# Fitting a helical minibinder to a PIN domain nuclease

The starting design is a 68-residue minibinder with three helices, set against a bacterial PIN domain nuclease. Its second helix makes most of the contact, its first lies alongside, and its third has no steady contact with the target.

Target sequence: MEEIDAKVKKLFKGHQVVGLDTMPFIYSLEARKPYIPFLKSIFYYIEKGLAKGVTSVITLIEILVKPIKDQNLKAVRNYKFVLNNFPNLKMVNIDTNVAEKGAELRALYGIRTPDALQVASAIENQATIFLSNDYNLKKIKEIEIVLLKQMMDQFK

Starting binder: SEEEIDKMIRELIENLKELPGQSMMEELLYRSIKRFLKRRGNEELLKELEDIYKEKLKEEEERKRRRQ

Backbone model:
């Protein structure tokens, strides 16, 4: 745990804003044990203000699909509340500036629209790293892509 | 309104109480409700939240001991 916390603090040092893909939230819901210690540390340091977290309404879409399909209104309420109220986490709308940046990313890298919008949202909201587990995003040059799996593998 | 907000928060606290326990999402929900209540200065609901979450952690600890 102390080694994980030190690694996360080092990752956040020099970065005031961290972009968050959907997977940190999905893995939290699925209780993916190998990632949980790192995710707890990441959200802990966001809560404490070491860095500000930014994600977009794409994350809202992705985490609400299953509870909506299951007609689980309590889960829908809970997840919406977390995304809107977790300390130092901002869920941003997709405006025309984000859409234009997303189009540029798609033109350059051929990534899918949801991925492009997530990364564009982070860029347009001053993130300097983007935390994901999607290796296909590593080709993006406009922001540092950090893969949680690679962080975790460095401890083995 | 304040009444609608109070009702919403009480429902969220009840949802937290009903969850099966110890998932990371439950922890994120707890911290989100706590921050919301602190920002509004609602000390009554904040105390209620803390009592409920403390009891929930105690119940989960007891379940783990029974499995050993």
């Amino acid at each position: 745990m102390e080694e994980i916390d030190a690694k996360v603090k080092k990752l956040f040092k020099g970065h005031q804003v961290v972009g968050l893909d959907t997977m940190p939230f999905i893995y939290s819901l699925e209780a993916r044990k190998p990632y949980i210690p790192f995710l707890k540390s990441i959200f802990y340091y966001i809560e404490k203000g070491l860095a500000k977290g930014v994600t977009s309404v794409i994350t809202l879409i992705e985490i609400l699909v299953k509870p909506i399909k299951d007609q689980n209104l309590k889960a829908v309420r809970n997840y919406k509340f977390v995304l809107n109220n977790f300390p130092n986490l901002k869920m941003v709308n997709i405006d025309t500036n984000v859409a234009e940046k997303g189009a540029e990313l798609r033109a350059l890298y051929g990534i899918r629209t949801p991925d492009a919008l997530q990364v564009a949202s982070a860029i347009e909201n001053q993130a300097t790293i983007f935390l994901s587990n999607d290796y296909n995003l590593k080709k993006i040059k406009e922001i540092e892509i950090v893969l949680l799996k690679q962080m975790m593998d460095q401890f083995k | 309104s304040e009444e609608e907000i109070d009702k919403m928060i009480r429902e969220l606290i009840e949802n937290l109480k009903e969850l099966p326990g110890q998932s990371m999402m439950e922890e994120l929900l707890y911290r989100s409700i706590k921050r919301f209540l602190k920002r509004r200065g609602n000390e009554e609901l904040l105390k209620e939240l803390e009592d409920i979450y403390k009891e929930k952690l105690k119940e989960e600890e007891e379940r783990k001991r029974r499995r050993q």

The binder's second helix lays M24, M25, L28 and L29 across a largely hydrophobic surface that includes the target's F43, Y79, V82 and F86. The target's F81 sits between the first two helices, touched by binder residues I9, L12, L29, S32, I33 and F36. Around the edge, the binder's E11, E18, E27 and R31 form salt bridges with the target's R77, K74, K40 and E47, respectively.

All structures here are computed, so every effect on binding is a prediction and not a measurement. Each step makes one or more substitutions in the baseline, the best design up to that point.

## The rim near P87 and the first helix

The R35E variant is predicted to bind no differently from the baseline. Binder position 35 rests against the target's P87 with either side chain. Arginine and glutamate both have a short hydrocarbon stretch that can lie on a proline ring, which may be why reversing the charge matters so little.

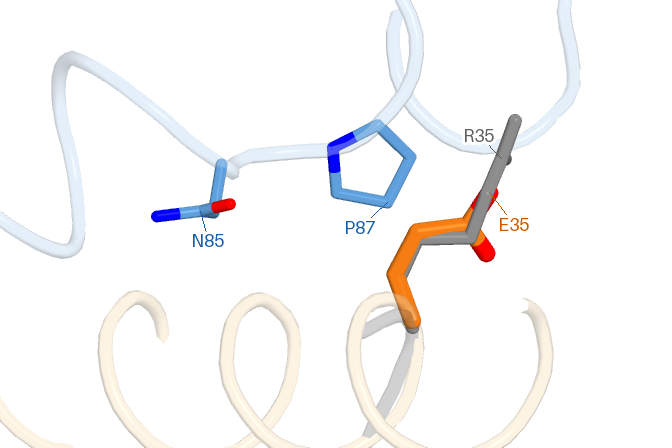
R35E near the target's N85 and P87, with the old side chain in gray, the new one in orange and target residues in blue. Throughout, dashed lines are the polar contacts of just the one model drawn; only those that persist from model to model count as bonds in the text.

Should L12Y/R35V be made, recognition of the target is expected to deteriorate. Tyrosine keeps leucine's contacts with the target's R77 and F81, and valine still touches P87. Elsewhere, binder R31 gains a hydrogen bond to the backbone of target F43, while binder L28 loses the target's V82. The bulkier tyrosine may shift how the helices sit, but neither substitution is tested alone.

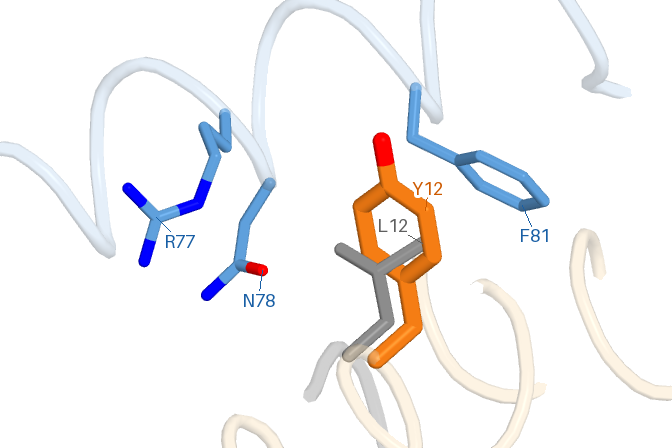
L12Y beside the target's R77, N78 and F81.

## The hydrophobic face of the second helix

With M25L in place, the target is predicted to be engaged as well as by the baseline. Methionine reaches the target's L29, Y79 and V82, and the shorter, branched leucine keeps L29 and Y79. Binder R35 also picks up a hydrogen bond to the backbone of target N85. The V82 contact seems dispensable from this position.

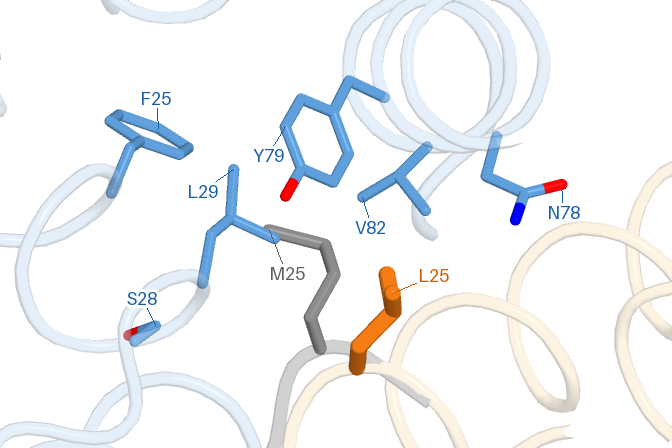
M25L among the target's F25, S28, L29, N78, Y79 and V82.

The L28I variant is modelled as binding about as well as the baseline. The binder's leucine touches the target's F43, V82 and F86, whereas isoleucine gives up F43, and several nearby contacts rearrange. Isoleucine is just as large and nonpolar, which plausibly makes up for its different shape.

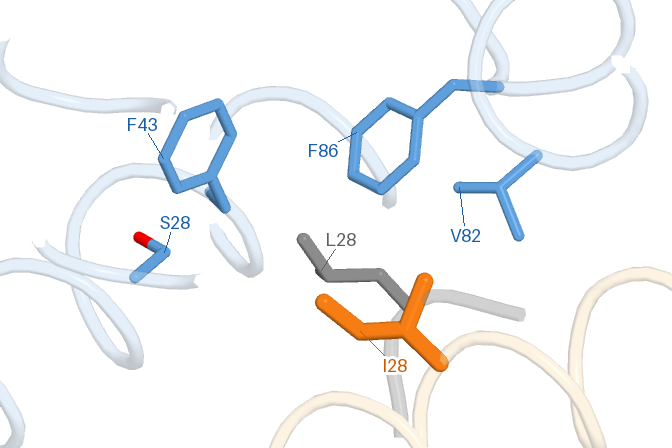
L28I with the target's S28, F43, V82 and F86.

Should I33L be made, recognition is predicted to improve, and this design becomes the baseline. Both side chains lie against the target's F81. Binder M8 now joins them there, and the backbone of binder Q22 gains a hydrogen bond to target K40. Binder M25 trades the target's L29 and V82 for N78, which binder L29 releases. Leucine suits a helix better than isoleucine does and may settle more comfortably against the ring, though the contacts alone don't explain the gain.

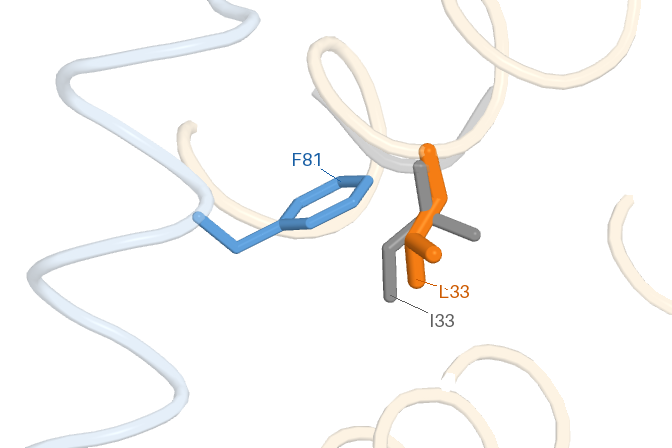
I33L next to the target's F81.

With L29Y/L33D added to this new baseline, the target is expected to be engaged far more weakly, and the model no longer places the binder reliably. The binder's two leucines had covered the target's V82 and F81. Tyrosine may crowd the first site, and aspartate would put a charge against an aromatic face at the second. Either could be responsible.

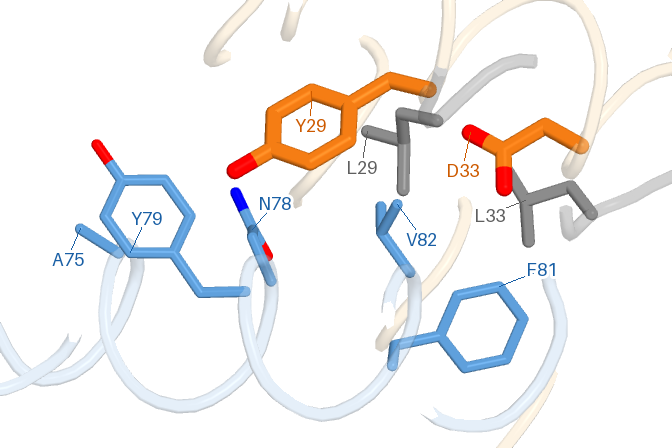
L29Y/L33D with the target's A75, N78, Y79, F81 and V82.

## The third helix and the patch around F43

The E43K/K64Q variant is predicted to match the baseline in binding. Both positions are on the binder's third helix, without steady target contact before or after. The salt bridges from binder E11 to target R77 and from binder E27 to target K40 drop out of the model, suggesting that neither is essential.

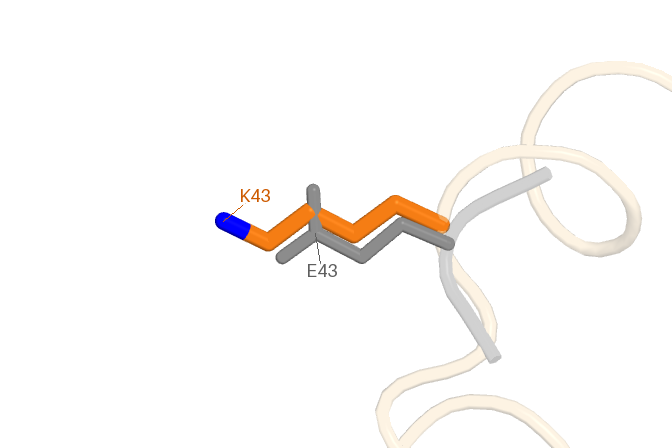
E43K on the binder, with no target residue close enough to show.

Should M24Q/E27W be made, recognition is expected to improve, and both substitutions join I33L in the baseline. Binder M24 had touched the target's S28, I36, L39, K40 and F43, and glutamine keeps only S28 and K40. At position 27, the salt bridge to K40 gives way to a tryptophan that spreads over the target's F43, Y44, E47 and F86.

A broad indole ring suits such an aromatic patch and is the likelier source of the gain, although the two substitutions are never separated. The pair also costs binder Q22 its hydrogen bond and leaves binder R31 near the like-charged target K48.

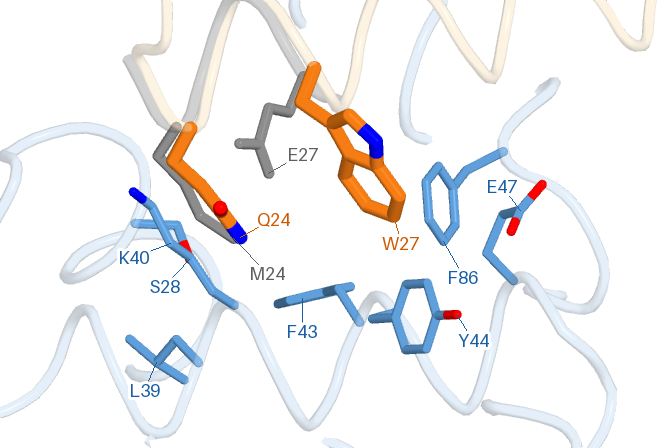
M24Q/E27W against the target's S28, L39, K40, F43, Y44, E47 and F86.

## The middle of the second helix and its surroundings

With L28S/S32P in place, the target is predicted to be engaged far worse than by the baseline, and no dependable binding arrangement emerges. Binder L28 had filled the space by the target's F43, V82 and F86. Binder S32 had nestled against F81, V82 and N85 while hydrogen bonding to the backbone of F86. Serine at 28 removes nonpolar bulk, and proline at 32 removes the hydroxyl and tends to kink a helix, so both are plausible causes.

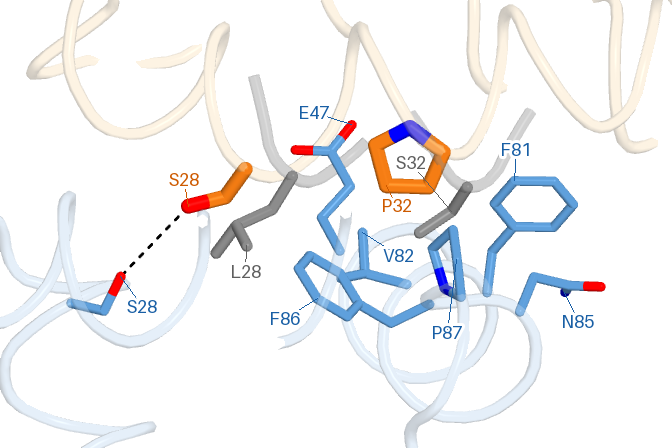
L28S/S32P with the target's S28, E47, F81, V82, N85, F86 and P87.

The M25A variant is computed to bind on a par with the baseline. Methionine's contacts with the target's N78 and Y79 disappear, and alanine touches only the target's L29. The binder's own L29 takes up the N78 contact. Together with the earlier leucine result, this suggests that position 25 doesn't need a long side chain.

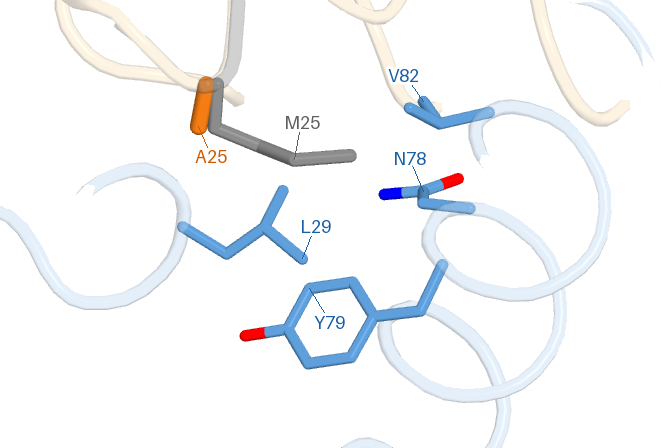
M25A near the target's L29, N78, Y79 and V82.

Should L28M be made, predicted recognition continues unaltered. Methionine reaches the same target residues as leucine, F43, V82 and F86, although binder S32 loses touch with V82. A flexible nonpolar chain of similar volume appears to fill this space adequately.

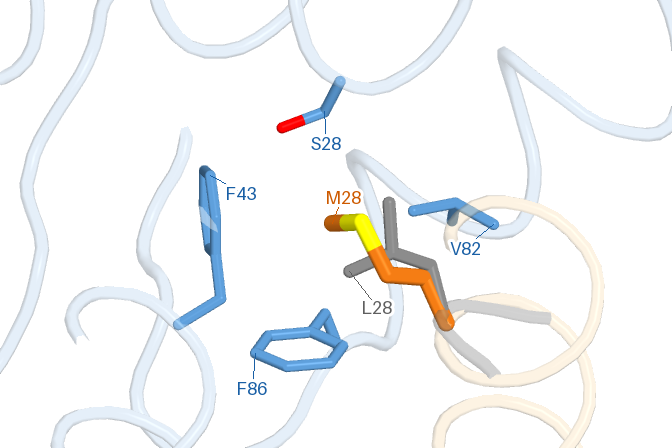
L28M amid the target's S28, F43, V82 and F86.

With E55Q in place, the target is expected to be engaged just as well as by the baseline. This third-helix position has no steady contact as glutamate or glutamine, so removing its charge leaves the interface as it was.

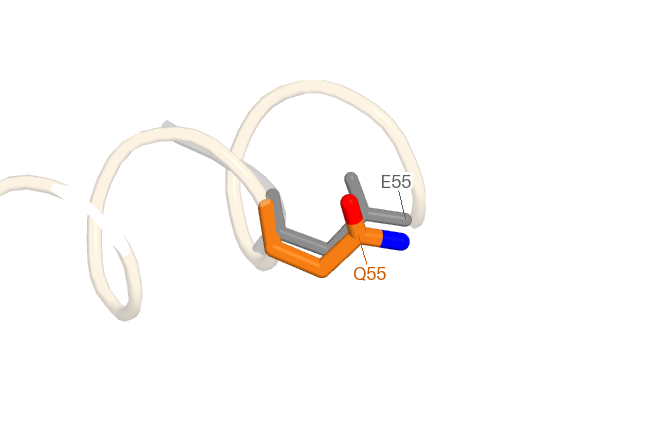
E55Q on the binder, with no target residue near enough to be drawn.

The L28M/R31Q variant is predicted to be indistinguishable from the baseline in binding. Methionine again preserves leucine's contacts. At binder position 31, glutamine gives up the salt bridge to the target's E47 but still lies against E47 and F86, and it adds P87. It also removes the positive charge near target K48, so a lost attraction and a relieved repulsion may roughly cancel.

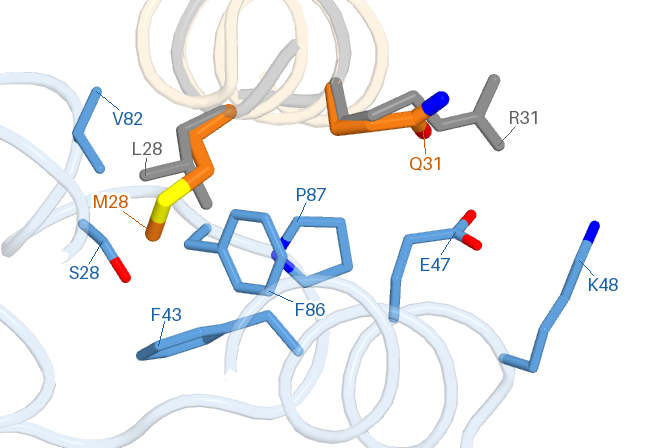
L28M/R31Q with the target's S28, F43, E47, K48, V82, F86 and P87.

Should L28T be made, recognition is expected to deteriorate sharply. Threonine keeps the target's V82 but reaches neither F43 nor F86, and the neighboring binder W27 comes away from F43 and Y44. Small gains elsewhere don't compensate. Isoleucine branches at the same atom and was tolerated on an earlier baseline, so threonine's smaller size and polar hydroxyl are the likelier problems. Position 28 may also help seat the tryptophan.

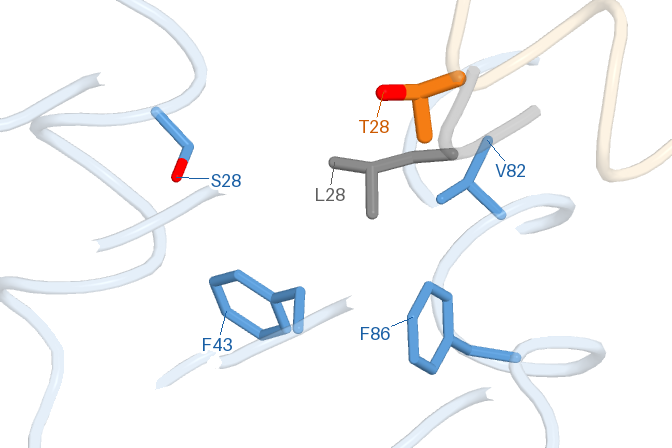
L28T facing the target's S28, F43, V82 and F86.

## The contact with F81 and the polar edges

With Q22D/L33M in place, the modelled binder engages the target as well as the baseline does. Q22, in a binder loop, only grazes the target's K40, and aspartate makes no steady contact despite its complementary charge. Methionine at 33 keeps the contact with target F81, suggesting that another helix-friendly nonpolar residue can stand in for leucine.

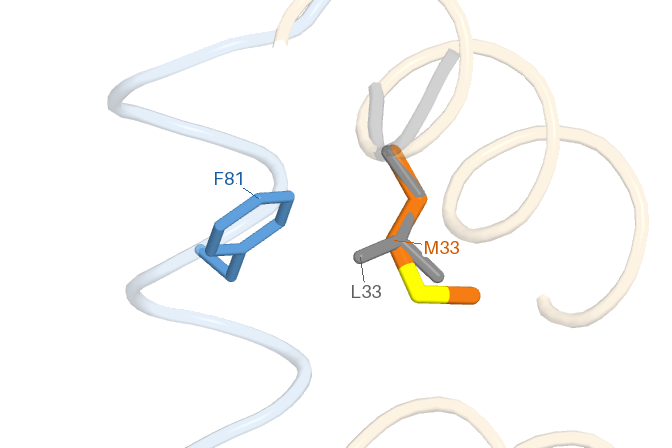
L33M alongside the target's F81.

The L28M/L33M variant is likewise predicted to bind at the baseline's level. Each methionine retains its leucine's target partners: F43, V82 and F86 for position 28, and F81 for position 33. Binder R31 loses F86 and S32 loses V82, while binder L29 gains N78. The interface seems able to absorb both conservative swaps at once.

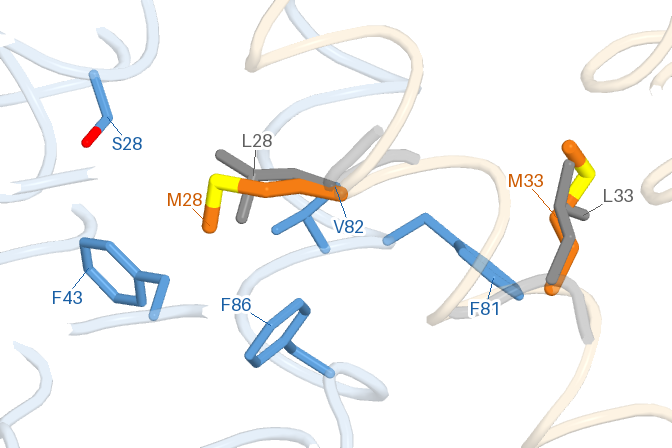
L28M/L33M with the target's S28, F43, F81, V82 and F86.

Should E26A/L28M be made, recognition is expected to stay the same. Binder position 26 has no steady target contact as glutamate or alanine, and M28 behaves as it does alone. Alanine's preference for helices brings no evident benefit here.

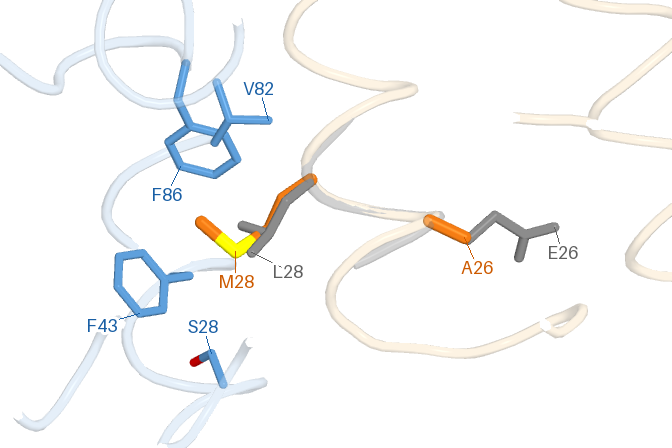
E26A/L28M, shown with the target's S28, F43, V82 and F86.

With R31Q alone in place, the target is predicted to be engaged as well as by the baseline. Glutamine again touches the target's E47, F86 and P87, with neither the salt bridge nor the like-charge pairing with K48. Binder Q24 also reaches target I36. This isolates what the earlier pair suggested: position 31 doesn't need a charge.

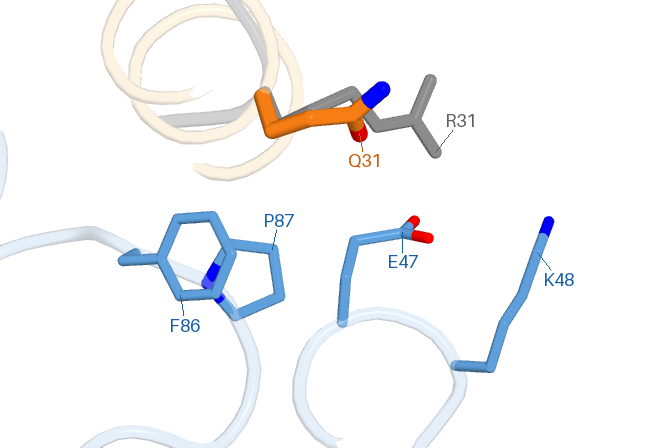
R31Q near the target's E47, K48, F86 and P87.

## What the target wants

The best design overall carries M24Q/E27W/I33L. It is predicted to bind better than the starting design, with a confidently modelled interface.

Final binder: SEEEIDKMIRELIENLKELPGQSQMEWLLYRSLKRFLKRRGNEELLKELEDIYKEKLKEEEERKRRRQ

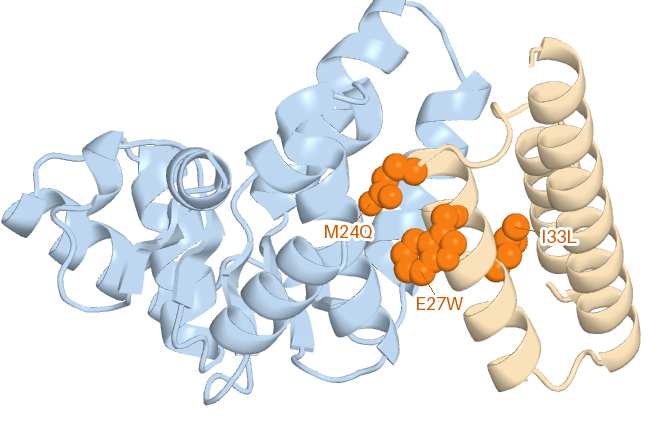
The final complex, with the target in pale blue, the binder in pale orange and the side chains that differ from the start as orange spheres.

The predictions favor a binder whose second helix covers the target's F43, F81, V82 and F86 with sizeable nonpolar side chains. Binder position 28 needs that bulk: leucine, isoleucine and methionine all serve, while threonine is strongly disfavored. Against target F81, position 33 does better with leucine than with isoleucine, and methionine can replace the leucine. Tryptophan at 27, introduced together with glutamine at 24, is favored across the target's F43, Y44 and F86.

The binder's M8, I9, L12 and F36 complete the cover of F81, L29 meets V82, and S32 hydrogen bonds to the backbone of F86. Polar contacts from binder N15 and E18 to the target's N78 and K74 persist, though their importance is untested.

The predictions leave more freedom at binder positions 22, 25, 26 and 31, in the charge at 35, and at the third-helix sites tried. The salt bridges to the target's K40, E47 and R77 each appear expendable. They argue against L12Y/R35V and much more strongly against L29Y/L33D and L28S/S32P. Those pairs suggest keeping small polar residues, charges and proline out of the hydrophobic center, and taking care with larger rings where leucine already fits.